A phenylalanine sits on a loop of this target, followed directly by two leucines, making a greasy ridge for a binder to settle against. The target is a DUF1934 domain-containing protein from an unclassified Krampusvirus, and the binder is a helical minibinder of 94 residues.

Target sequence: MQFNGKIDQLAFISHSEADTQKIKETLGLQNAEWTEDICVASGEVRGQTGTNKARLLFNYDMGIEVEILQYLEGPNYASNLHGQRICHYGIHATAGKEVPTFDAPIIQRVKTRSHTNEFLLKTGRRYQYTIYDTMLTLGVYTKVIERIEDGS

Starting binder: MSEEDRKKFNELKERLRAIINKIEAREGNKLTEEDIKELREIIRKLFKIAEKNKEEFLDGPSDDYFEYRKVEALLQKADKILKENGIEFESPIQ

In silico complex, binder last:
């Protein structure tokens, strides 16, 4: 398997507002602009079909998409991680190119159903998020992000 | 996105940041009719560029996607300010 993509996201897990503020402060981004999105997604999570809801905060000032990820409801892959730690790095799949895959078990694969941060464009955009369990080899999970068309 | 559109989008982003900062510096984040007019004009112009370049903004990540996401963060703040003043965020027409 030849890797075809680039690392373009780094995500930190938060279990509370206190975690979120500590992550921001540690990065020196407490006064930066953060894009908030409430994302509902459905699929397979640790071997079980489910729906989860997450609060996502994104920052773009560091040359990469920085994410603070807080699961609010439902099953998820990251609840066993201590707060404030890096939970995954991410790769956005390039449209029209082969989607990157990894030689590791898939522990979460979900399709998004809704997003709340669409003030300028209301596109109904959807993504498939695939989380590979690379923790034992890399010390961090791997996320592949694919934009999917509505109704696919 | 053309260099002209990118420059204009970034200029509008800075105008948006500036008016938000101006409002937030006031006691109680009070809006004037002039502020509302300026916000709506900025948003309308941002929408025209965003709609024209929709696929480039949504096929992330790229520098254009990052700039689009920064504008969405600012619009989220503007929406909160408008709601605190009893005004609903209006989607741009076309």

The structures, and whether each change helps or hurts binding, are computed predictions that no measurement has checked.

The ridge is target F119, L120 and L121. Binder helices 2 and 3 lie against it, and helix 3 also reaches target E33, T35 and Y60. Each round applies several swaps together to the baseline, the best design so far.

## Round 1: Charges on two helices

E51->Y, E55->H and E72->K come out far behind in the prediction. On helix 2, Y51 rests against target L121, but H55 gives up a salt bridge to target R147. On helix 3, E72 lies along the ridge and hydrogen-bonds to its backbone, whereas K72 reaches only target N117. Those losses probably outweigh the added packing, and the baseline stays.

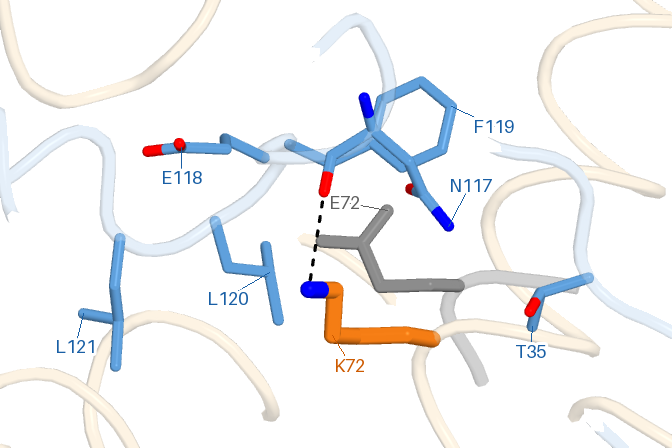
E72->K, with the old side chain in gray, the new one in orange, and target residues including N117, F119 and L120 in blue. Dashes in these pictures mark polar contacts in a single prediction; the discussion ignores those that don't recur across predictions.

## Round 2: Along helix 3

With F66->E, E72->T and D79->N, predicted binding is essentially unchanged. Binder E66 keeps target Y60 but loses I64, and N79 lets go of target F119. T72 trades the ridge for target T35 and N117, while binder I93 picks up F119. The gains and losses seem to cancel, and nothing is carried forward.

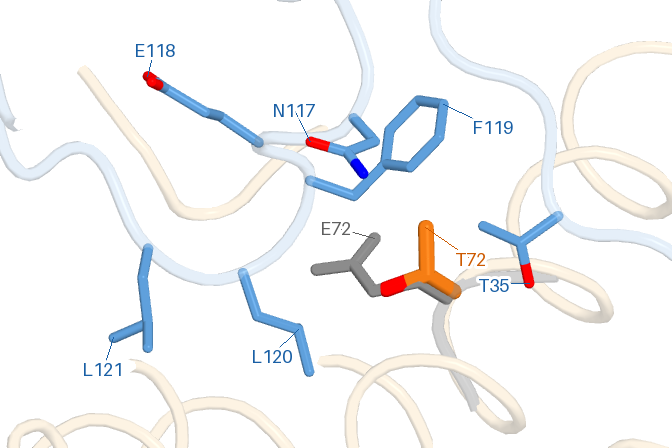
E72->T beside target T35, N117, F119 and L120.

## Round 3: Two nonpolar side chains

R69->M and E72->I are predicted to strengthen binding. Binder M69 keeps the backbone hydrogen bond to target T35 and packs against T35, Y60 and T116. It sacrifices a hydrogen bond to Y60 but removes a positive charge near target R125. I72 loses the glutamate's hydrogen bonds and nestles among target T35, T116, F119 and L120. Less repulsion and a better nonpolar fit are plausible reasons. This becomes the baseline.

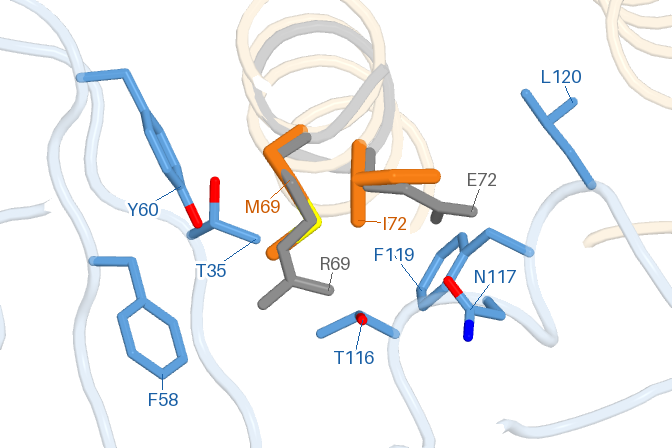
E72->I and R69->M among target T35, Y60, T116, F119 and L120.

## Round 4: The loop and helix 3

D59->S, Y65->I and L74->F are computed to be strongly unfavorable. In the baseline, loop residue D59 only grazes target A95 and R147, Y65 leans on target Y60, and L74 on target E33. The variant cannot be placed reliably on the target, so there are no new contacts to explain the drop. It is set aside.

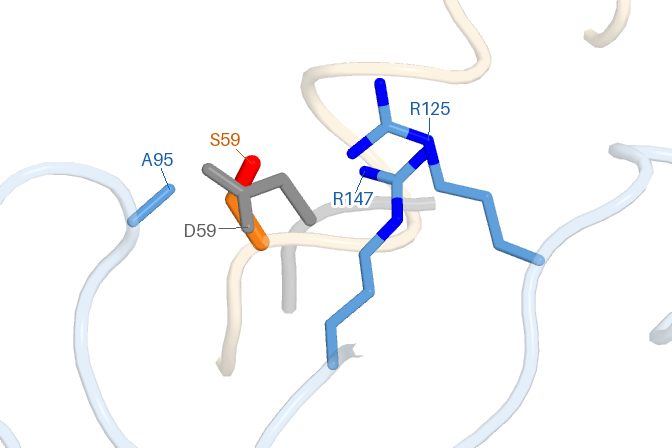
D59->S near target A95, R125 and R147.

## Round 5: Positions 47, 74 and 79

After F47->Y, L74->Q and D79->E, predicted binding is sharply reduced. The original residues touch target L120, E33 and F119, respectively. Added polarity could disturb that packing, but the modelled arrangement is too uncertain to tell. The baseline holds.

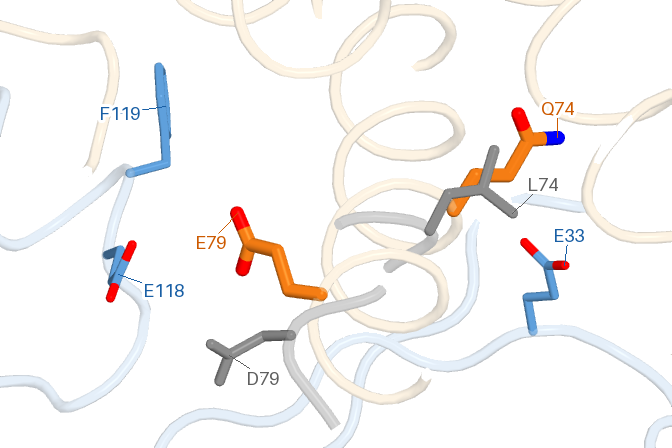
L74->Q and D79->E with target E33, E118 and F119.

## Round 6: A pair of lysines

R17->K and L74->K fall far behind in the prediction. The salt bridge from R17, on binder helix 1, to target E33 disappears, and K74 forms one instead. The binder also shifts, and its A50 loses target L120 and L121. A replacement bridge apparently does not make up for the altered seating, and neither swap is kept.

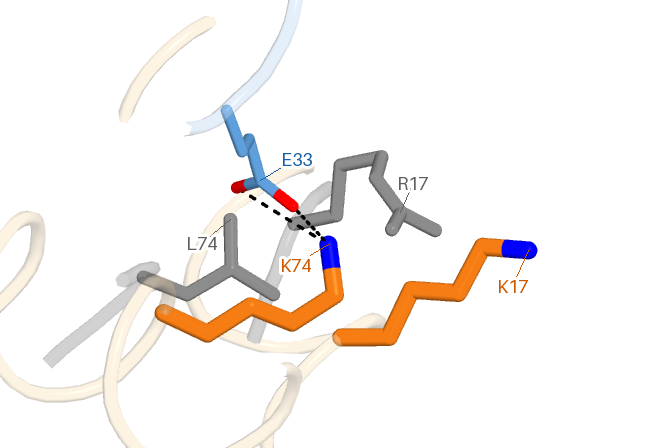
L74->K and R17->K around target E33.

## Round 7: Added bulk

P61->F, A73->N and Q76->F are predicted to weaken binding greatly. In the baseline, P61 touches target D8 and H92, little A73 fits against target T35, and Q76 hydrogen-bonds to the backbone of target E36. Phenylalanine cannot make that bond, and larger side chains may crowd the site, though no trustworthy pose emerges to show it. All are dropped.

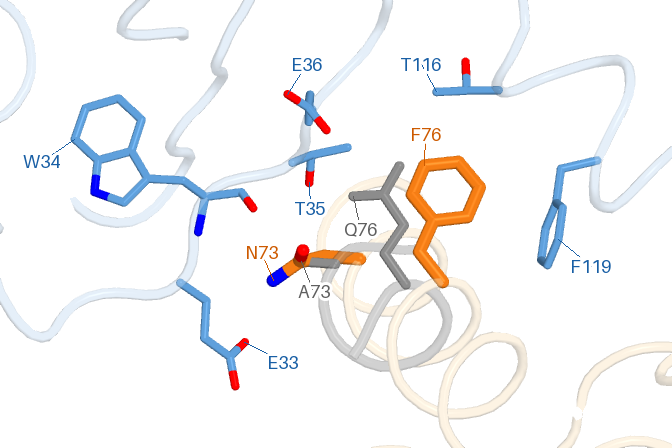
Q76->F and A73->N near target T35, E36 and F119.

## Round 8: Across three helices

The combination of R17->K, I72->M and I93->F is computed to be highly unfavorable. K17 again loses the bridge to target E33. M72 retains target F119 and L120 but leaves T35 and T116. On helix 4, F93 keeps target K122 while losing the ridge leucines. Every swap sheds contacts, so the blame may be shared. The baseline stands.

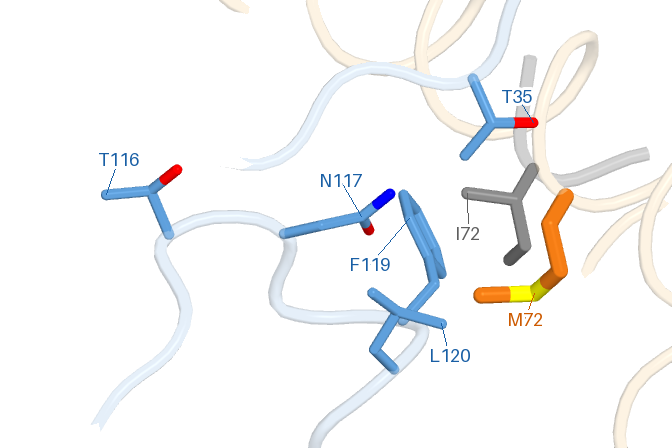
I72->M among target T35, T116, F119 and L120.

## Round 9: Around the target's tyrosine

F66->I and M69->Q come out about level in the prediction. Both positions still touch target Y60, and the backbone bond to target T35 survives, although packing against I64, T35 and T116 goes. This patch appears tolerant of different side chains. The baseline is retained.

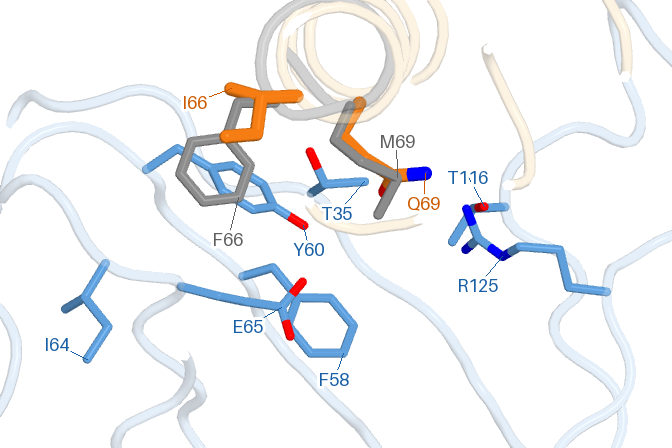
M69->Q and F66->I beside target T35, Y60 and I64.

## Round 10: Helices 2 and 4

With F47->A, K54->E and P92->M, predicted binding is improved. On helix 2, E54 keeps the lysine's contact with target L121 and adds a hydrogen bond to T123, whose hydroxyl suits a carboxylate partner. A47 now only brushes target L120, and M92 has no lasting contact. The new bond is the most visible gain, though its effect is not isolated. All three swaps join the baseline.

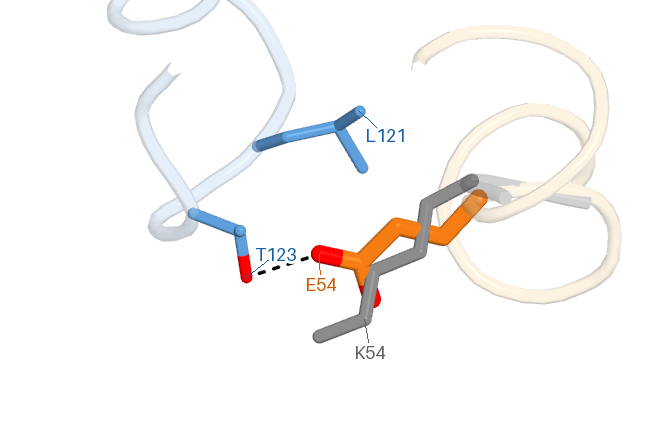
K54->E beside target L121 and T123.

## Round 11: In and around the loop

E51->Q, P61->A and F66->K come out ahead in the prediction. Where E51 scarcely reaches target L121, Q51 hydrogen-bonds to the backbone of L120, perhaps because its amide can donate a hydrogen. A61 keeps target H92 and exchanges D8 for T94, while K66 keeps only target Y60.

Further hydrogen bonds involving backbone atoms link binder E54 to target T123, binder L58 to target Y127, and binder Y68 to target L120. This network may outweigh some lost packing, and the design becomes the baseline.

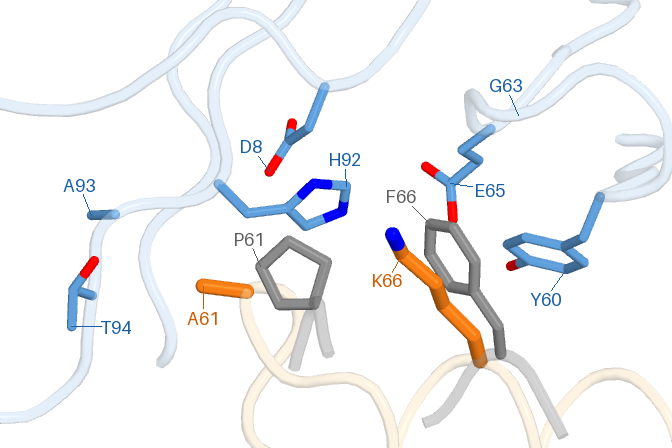
P61->A and F66->K with target D8, Y60, H92 and T94.

## Round 12: A ring at position 72

A61->L, I72->F and D79->N are predicted to weaken binding substantially. L61 adds target K6, and N79 still touches target F119. F72 also keeps F119 but exchanges target T35 and N117 for T116. Binder E54 and Y68 lose their bonds to the target's backbone, suggesting that the extra bulk unsettles the fit. The swaps are discarded.

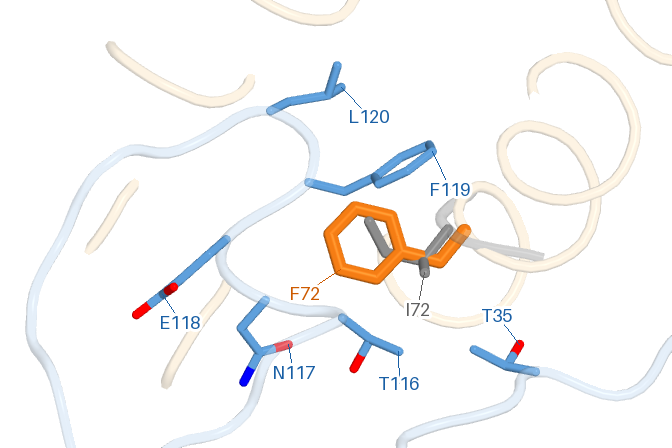
I72->F among target T35, T116, N117 and F119.

## Round 13: Leucine and valine

With E54->L and L75->V, predicted binding is greatly reduced. L54 cannot make the glutamate's hydrogen bonds to target T123 and merely skims target F119. On helix 3, the shorter V75 loses its hold on target F119 and L120. The binder moves, and its R17 salt bridge and Q51 hydrogen bond disappear, although binder K77 finds target E33. Loosening two contacts around the ridge may be what lets it slide. The baseline stays.

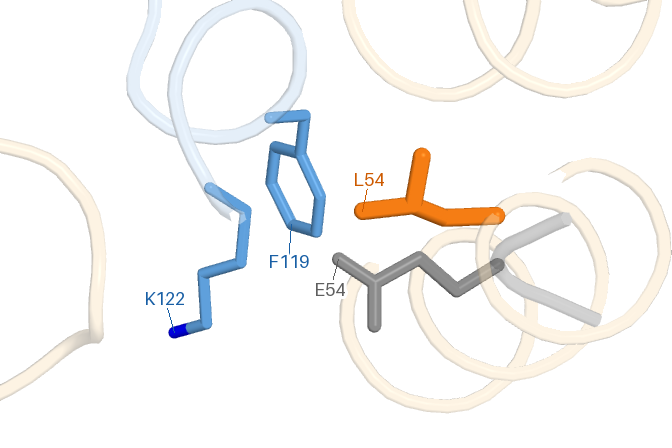
E54->L near target F119 and K122, with the old binder laid onto the new pose.

## Round 14: Neighbors on helix 3

M69->S, K70->Y and I72->L come out far behind in the prediction. S69 adds a hydrogen bond to target T35 but no longer reaches target F58. Y70 gains hydrogen bonds to target D61 and the backbone of target Y60. L72 keeps target N117 and F119 while losing T35. The contacts do not readily explain so large a drop, though new hydrogen bonds can be worth little when they replace bonds to water. None of the swaps is kept.

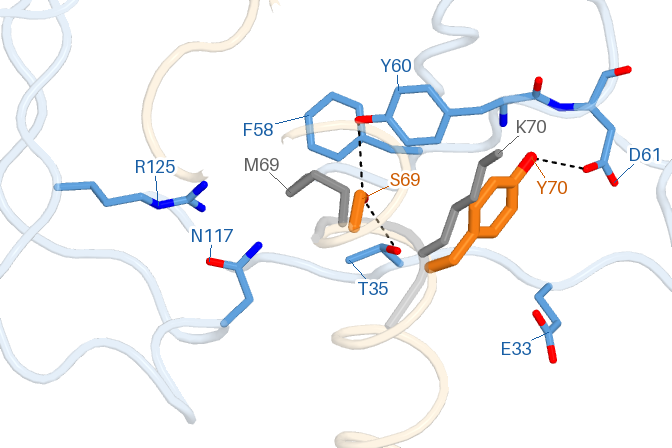
M69->S and K70->Y among target T35, F58, Y60 and D61.

## Round 15: Positions 17, 59 and 72

R17->K, D59->L and I72->M are computed to be unfavorable. In the loop, L59 settles against target A95 and R147, which the aspartate hardly reaches. However, K17 once more gives up target E33, and M72 holds target T35 and F119 but loses N117. The hydrogen bond from binder Y68 also moves from the backbone of target L120 to that of E118. The extra loop packing seems too little to cover these losses, so the baseline holds.

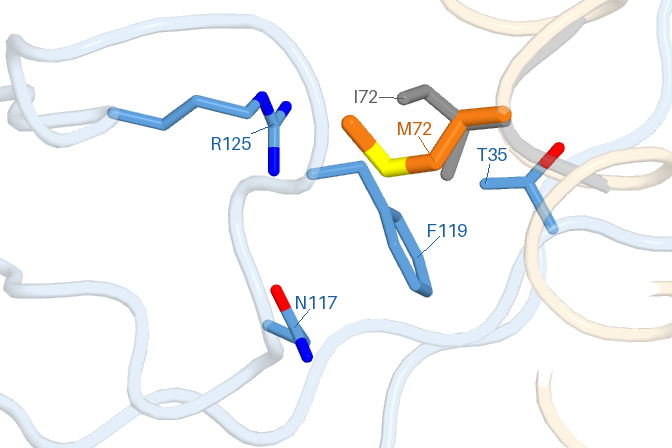
I72->M beside target T35, N117 and F119.

## Round 16: Basic side chains and a loop residue

After L31->I, E54->K and K66->R, predicted binding is about the same. Loop position 31 has no lasting target contact either way. K54 stays against target L121 but loses the bonds to T123, while R66 keeps target Y60 and adds a hydrogen bond to the backbone of target D8. Binder A50 and Q51 also gain packing against target L121. These gains may offset the lost bonds, and the baseline is retained.

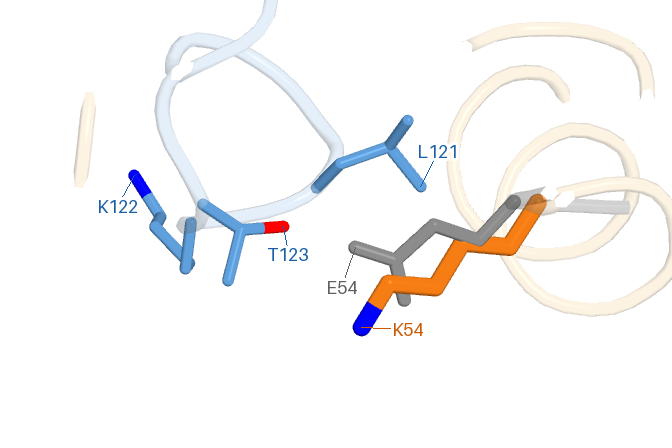
E54->K with target L121, K122 and T123.

## What this target wants

The best design is the one from round 11, which comes out far ahead of the start in the prediction and has a confidently modelled interface. It carries F47->A, E51->Q, K54->E, P61->A, F66->K, R69->M, E72->I and P92->M.

Final binder: MSEEDRKKFNELKERLRAIINKIEAREGNKLTEEDIKELREIIRKLAKIAQKNEEEFLDGASDDYKEYMKVIALLQKADKILKENGIEFESMIQ

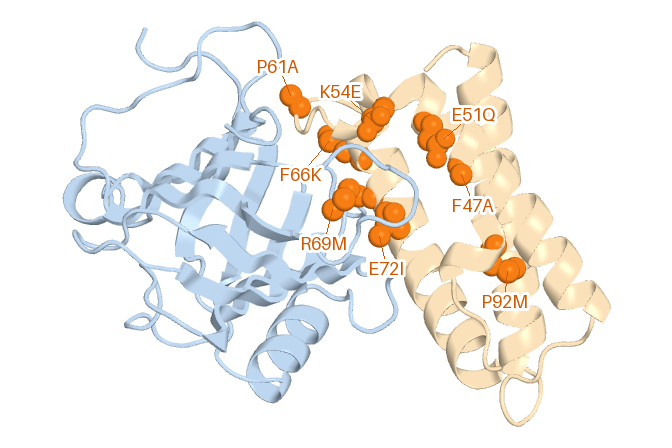
The whole final complex, with the target in pale blue, the binder in pale orange, and side chains that differ from the start as orange spheres.

The predictions favor a largely nonpolar cover for the target's F119, L120 and L121, supplied by binder A50, L58, Y68, I72, L75 and F89. Position 72 seems to suit a compact side chain branched near the backbone: isoleucine is in the best design and threonine appears in a neutral round, while lysine, methionine, leucine and phenylalanine appear only in losing combinations. Methionine at binder position 69 covers target F58 and Y60, though glutamine seems tolerated, and position 66 accepts varied chemistry.

Around that core, the favored design places polar partners: binder Q51 and Y68 for the backbone of target L120, Q76 for the backbone of target E36, and R17 for target E33. Binder position 54 appears to want a long side chain with a polar tip, either glutamate bonding to target T123 or lysine.

No swap is tested alone, so the warnings are inferences. The predictions lean against lysine at binder position 17, replacing L74, shortening L75, and putting bulky residues at position 61. Above all, they disfavor new contacts that come at the cost of the binder's seat on the ridge.